A binder of this XRE family transcriptional regulator from Eubacteriales has to recognize a chemically mixed surface, where arginines and other polar residues lie beside small aliphatic side chains, aromatic rings and a glycine-containing loop. The problem is to complement charge and shape together, here with a helical minibinder of 83 residues. All structures and binding effects described are inferred by computation, not observed in experiments.

Target sequence: MLFHEKLRELRVAKGFSQHFVAQQLRINDRSYQNYEYGKREPNIDTLILLSAIFKVSLDELLCRDDFLKSHEVCVDEH

Starting binder: SKEALEDLKTALQDYGDVMDYAKRKGVEPPPEGLELAKKEIDELFARVKREHGDVGEEIRRVWKKDRKAGPRLTDEYIEAAEQ

Backbone model:
């Protein structure tokens, strides 16, 4: 799952409109819509705010495991 | 100004996405988020009434019968205004 797809999924799971999330972030609707449409990526501060709004970890919000799997990154800790 | 119609279209689409997600997951839509979305939609219908007259009443009637038809009809009005 890509970040912009996860972002939309988290919003609809909470029952939120795009307008409501944009208001919580204090940005305009177009800017938020561009995040959900994959046209732009949020900065770190916005990601932290989104994790708080949706009450999820940054790992879940960023689709960390899906990203690492798709890029075949292996963490060799042993 | 077609901005109110565009905002209404987006709000109706967002509401439908929430309802479709809840149905797909077999759960009830979260009541707090849903109530906020309904309030936003009501405010947008009032704005459309002021700016575009009875167009909003037709959109609400169609939307009440078929949620997916609401955004489609709204889009038709947006496109007509562009001509």
């Amino acid at each position: 799952m890509l970040f912009h797809e996860k972002l939309r999924e988290l919003r609809v799971a909470k029952g939120f409109s795009q307008h409501f999330v944009a208001q919580q972030l204090r940005i305009n609707d177009r800017s938020y819509q561009n995040y959900e449409y994959g046209k732009r990526e949020p900065n770190i501060d916005t990601l932290i705010l989104l994790s708080a709004i949706f009450k999820v970890s940054l790992d879940e919000l960023l689709c960390r495991d899906d990203f690492l799997k798709s890029h075949e990154v292996c963490v060799d800790e042993h | 100004s077609k901005e109110a119609l565009e905002d209404l279209k987006t709000a109706l689409q967002d509401y439908g996405d929430v309802m479709d997600y809840a149905k797909r997951k077999g759960v009830e839509p979260p009541p707090e988020g849903l109530e906020l979305a309904k309030k936003e939609i009501d405010e947008l219908f009032a704005r459309v009434k002021r700016e575009h007259g009875d167009v909003g009443e037709e959109i609400r009637r169609v939307w009440k019968k078929d949620r997916k038809a609401g955004p489609r009809l709204t889009d038709e009005y947006i496109e007509a205004a562009e001509q």

The binder's first helix pairs D14 and D17 with target R11 and R8, and lays V18 and Y21 against target V12 and its neighbors. A loop and the second helix cover the target from K14 to F20. Each mutant is built on and compared with the template, the best design so far, and its mutations are carried forward only if it improves on that template.

The first mutant, G33P, replaces a glycine in the binder's second helix that grazes target K14, G15 and F16. The change is predicted to decrease affinity sharply. No reliable bound arrangement emerges, leaving the cause uncertain.

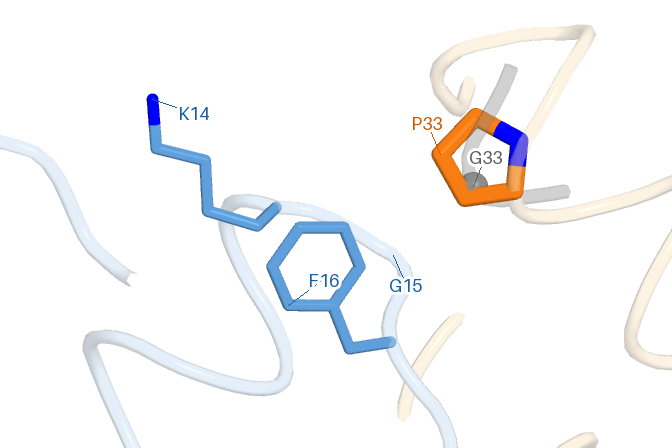
G33P near target K14, G15 and F16, with the old side chain gray, the new one orange and target residues blue. These views use one predicted model apiece and draw its polar contacts as dashes; the discussion ignores those that don't recur across predictions.

The next mutant combines G33P with R24K, at a first-helix position lacking steady target contact. Set against the template, it is modelled as an equivalent binder. K24 makes no lasting contact either, while P33 rests on target G15 and F16. The contacts do not explain why proline fares differently alongside this lysine.

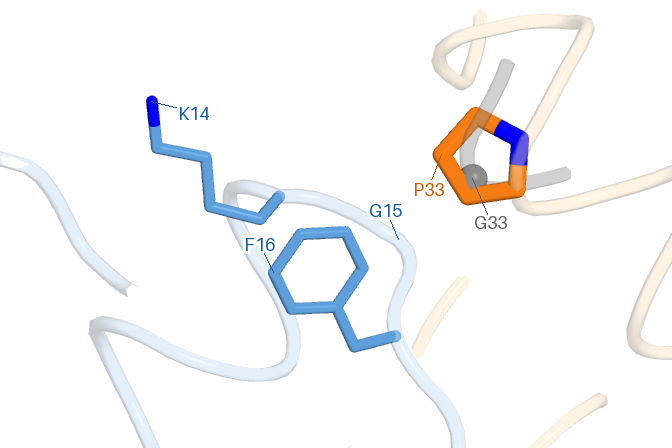
G33P beside target K14, G15 and F16.

V27I and L44A alter a loop residue and a second-helix residue, neither in steady contact with the target. With both, the binder is expected to bind far less avidly. The complex cannot be modelled confidently; an effect on the binder's own fold is possible, but the pair leaves responsibility unassigned.

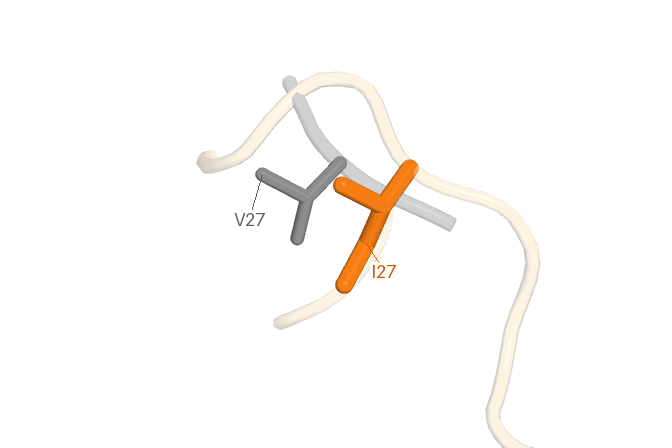
V27I, with no target residue near enough to draw.

K65R exchanges basic residues in the third helix, where the lysine has no regular target partner. This mutant performs like the template in the predictions. Arginine finds no partner either, and keeping the charge probably leaves little changed.

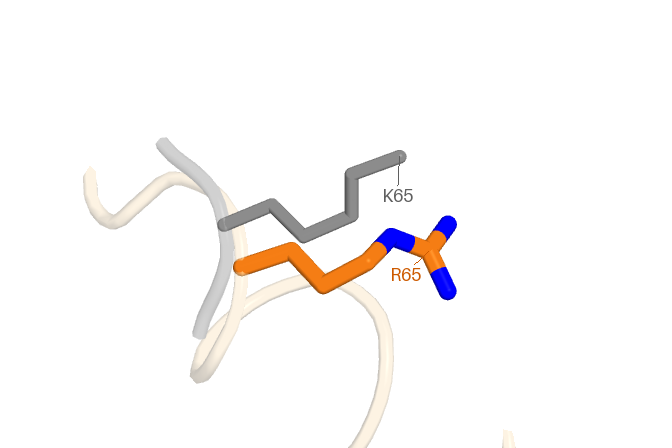
K65R, with no target residue close enough to show.

R24K now accompanies L36R, which replaces a second-helix leucine lying against target F20. The calculations predict better binding, and this mutant becomes the template. K24 still has no steady contact, and R36 keeps the one with F20. Arginine can lay its aliphatic stem or charged tip against an aromatic ring, but neither mutation can be credited alone.

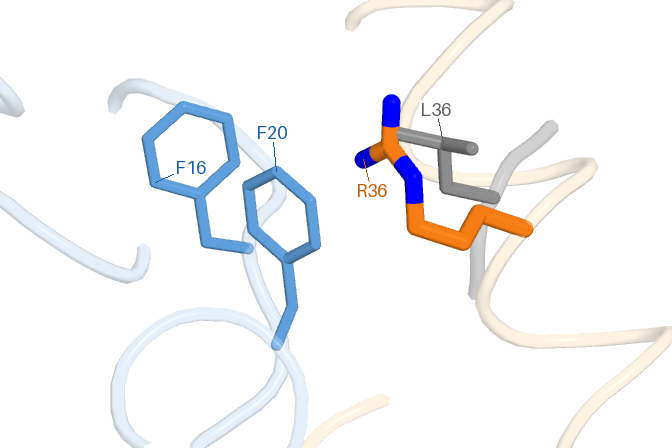
L36R beside target F16 and F20.

L44A, taken by itself, shortens the second-helix leucine that has no steady hold on the target. Predicted affinity drops steeply, and no dependable complex is obtained. The leucine may support the packing of the binder's helices, which would also account for the result with V27I.

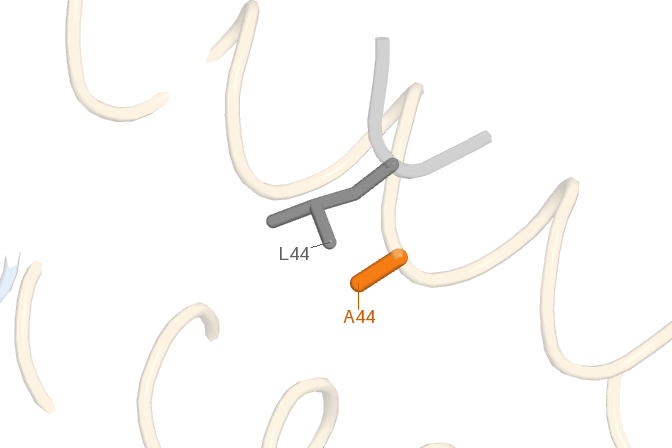
L44A, with no target residue within drawing range.

R36F puts an aromatic ring in place of the arginine resting on target F20. The mutant is computed to bind about as strongly as the template. F36 also meets F20, while binder P30 loses its contact with target G15. Covering the ring thus seems not to require a positive charge.

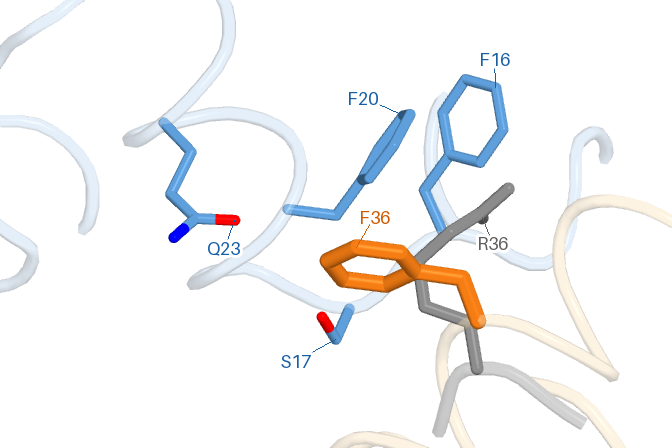
R36F among target F16, S17, F20 and Q23.

D14E lengthens a first-helix aspartate that forms a salt bridge with target R11, fits against S17 and Q18, and hydrogen-bonds to the Q18 backbone. With this mutation, the binder is expected to bind far less avidly. No credible placement is found. The charge is preserved, so the extra methylene probably carries the carboxylate out of register with its partners.

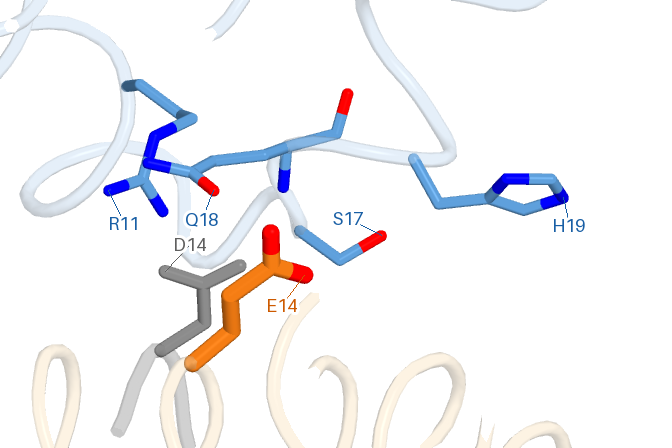
D14E with target R11, S17, Q18 and H19.

D14H offers those same partners an imidazole instead. In the modelling, this mutant greatly underperforms the template and again lacks a well-defined complex. Histidine is bulkier and has no negative charge; together with glutamate, it suggests that the site needs aspartate's compact geometry.

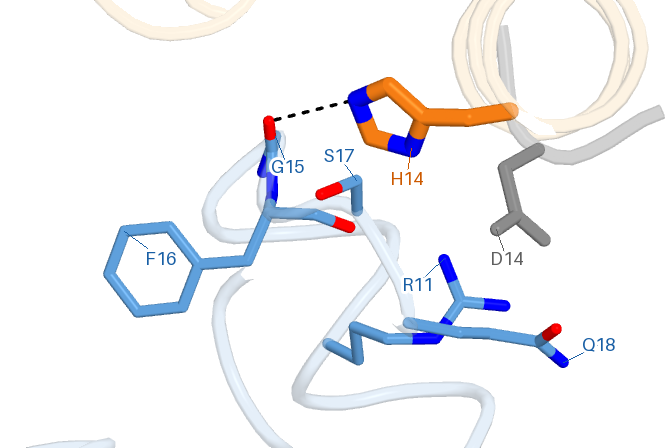
D14H with target R11, G15, F16, S17 and Q18.

D17M removes the first-helix carboxylate that pairs with target R8. The computation points to much poorer binding. Methionine lies against R8 and V12, but this nonpolar contact apparently cannot repay the lost salt bridge.

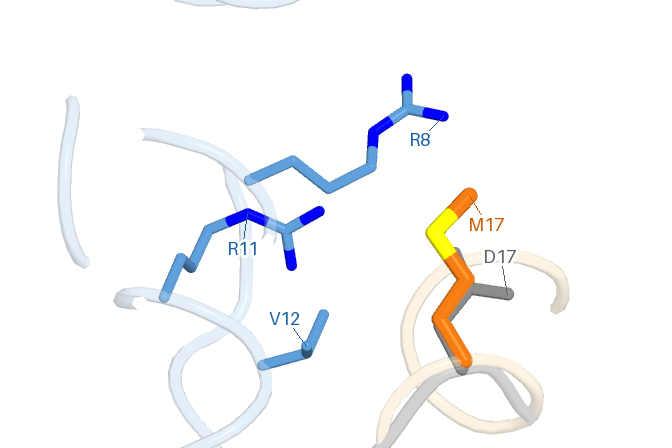
D17M beside target R8, R11 and V12.

V18H replaces the first-helix valine nestled against target V12 and G15. The change is predicted to lower affinity greatly, and the binder's position becomes uncertain. A larger, polar ring probably fits poorly where a small hydrophobe approaches the target so closely.

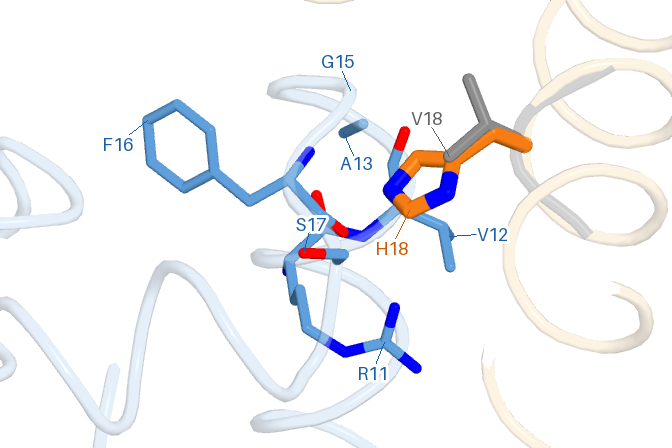
V18H, laid onto the earlier design's pose, with target R11, V12, A13, G15, F16 and S17.

G33P returns on the template carrying K24 and R36, in which the glycine only brushes target G15. This mutant is modelled as a far stronger binder and becomes the template. P33 sits against target G15 and F16, and binder D14 gains a hydrogen bond to target Q18. Proline may fill space that glycine leaves empty while stiffening the backbone. Any such benefit depends on context, since G33P is strongly unfavorable on the starting design and neutral with R24K alone; the contacts do not reveal why.

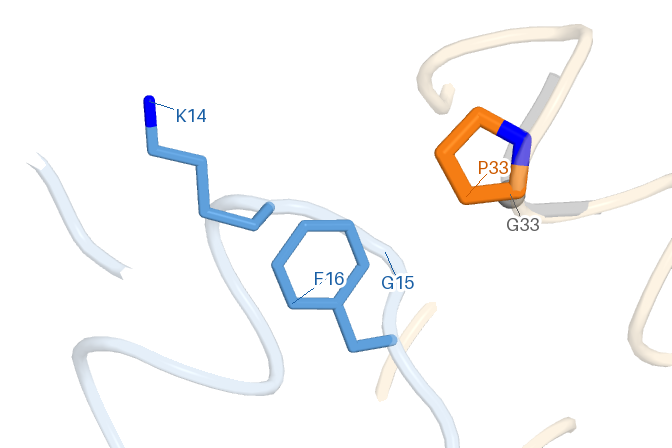
G33P against target K14, G15 and F16.

A37L enlarges a second-helix alanine with no steady target contact. With leucine, the binder is predicted to bind more avidly, and the mutation joins the template. L37 just reaches target G15 and S17, while binder P30 loses contact with G15. Such light contact explains little, though leucine could fill a gap at the edge of the interface.

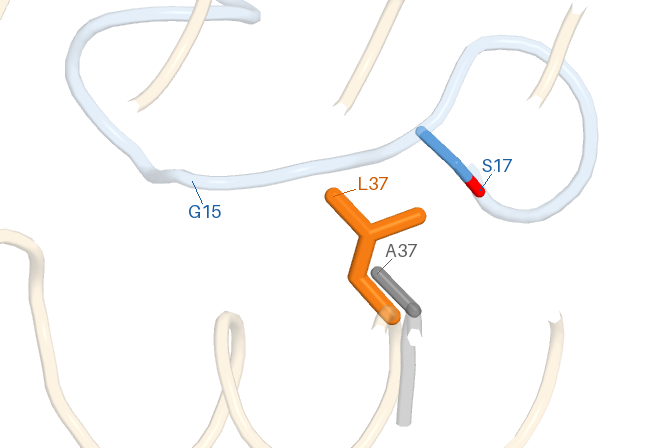
A37L near target G15 and S17.

P33V replaces the proline, which now spans target K14, G15 and F16. The mutant falls far short of the template in predicted binding. Valine retains only G15, and the losses spread: binder V18 parts from target V12, and binder P30 from target K14. Proline's ring appears to seat the neighboring residues in a way that a similarly sized branched side chain cannot.

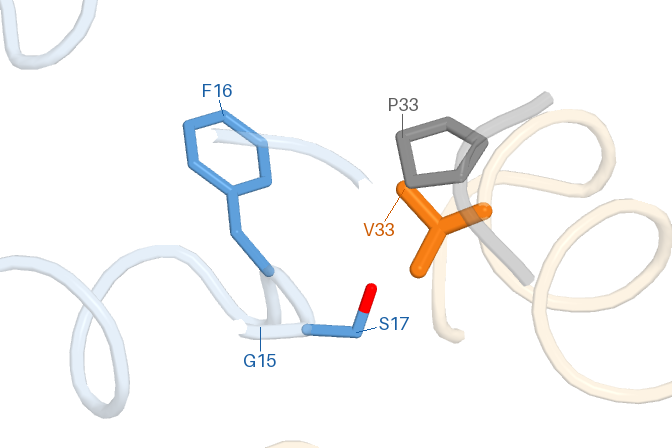
P33V, with the old binder laid onto the new pose, near target G15, F16 and S17.

D14E is next paired with E40I. Binder D14 engages target R11, S17 and Q18, while E40, in the second helix, hydrogen-bonds to target S17 and leans on H19. The calculations predict much poorer binding, with no trustworthy complex. Isoleucine cannot keep that hydrogen bond, but D14E alone was already severely unfavorable, so the cost of E40I is unknown.

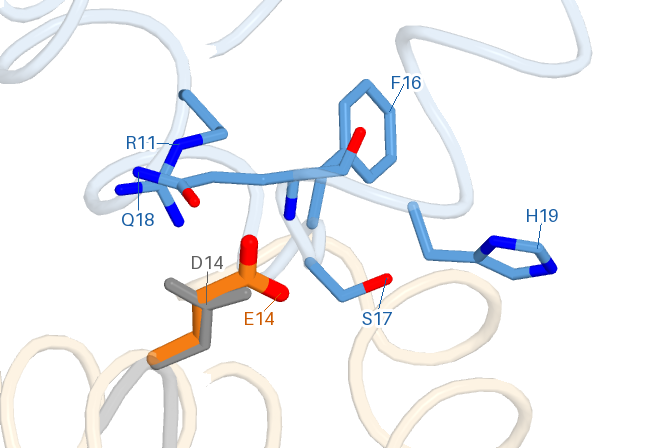
D14E, laid onto the earlier design's pose, with target R11, F16, S17, Q18 and H19.

P30E puts an acid in place of the loop proline that rests on target K14. The change decreases predicted affinity. E30 makes no steady contact, even with that lysine, and binder E40 loses its packing against target H19. The proline's shape and rigidity seem more useful here than an opposite charge.

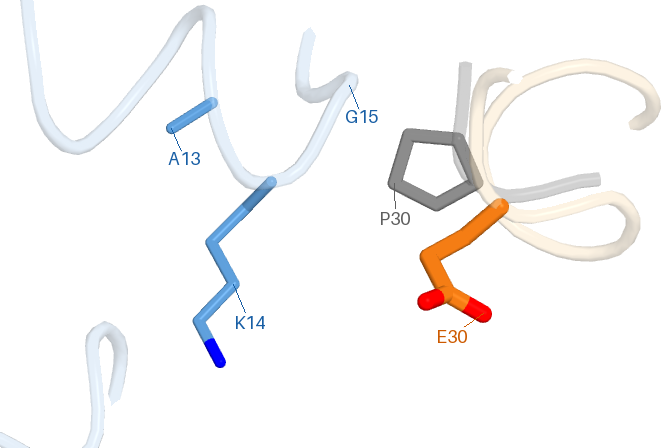
P30E near target A13, K14 and G15.

The best design carries R24K, G33P, L36R and A37L. It is predicted to bind far better than the starting binder, through a confidently modelled interface.

Final binder: SKEALEDLKTALQDYGDVMDYAKKKGVEPPPEPLERLKKEIDELFARVKREHGDVGEEIRRVWKKDRKAGPRLTDEYIEAAEQ

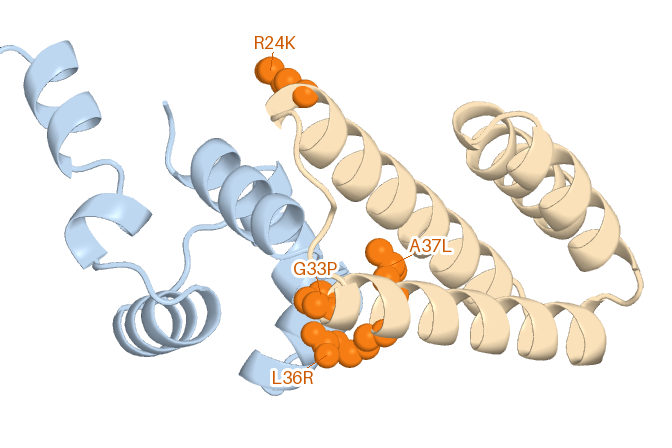
The whole final complex, with the target pale blue, the binder pale orange and side chains that differ from the start as orange spheres.

For this target, the predictions favor two acidic anchors beside a close-fitting nonpolar patch. Binder position 14 calls for aspartate, matched to target R11 and the Q18 backbone, and position 17 for a carboxylate facing R8. A small hydrophobe at binder position 18 suits target V12 and G15. Prolines at binder positions 30 and 33 cover target K14 through F16, although P33 is favored only in the design that already has K24 and R36. Arginine or phenylalanine at 36 serves against target F20, and leucine is preferred to alanine at 37.

Binder Y21, on target V12 and A13, and E40, on target S17 and H19, complete the modelled interface, but neither is tested alone; nor is binder D7, which remains near the like-charged target D29. The predictions disfavor lengthening D14, trading either anchor's charge away, placing a bulky polar residue at 18, replacing the established prolines with the side chains tried, and trimming L44, which appears to matter without steadily touching the target.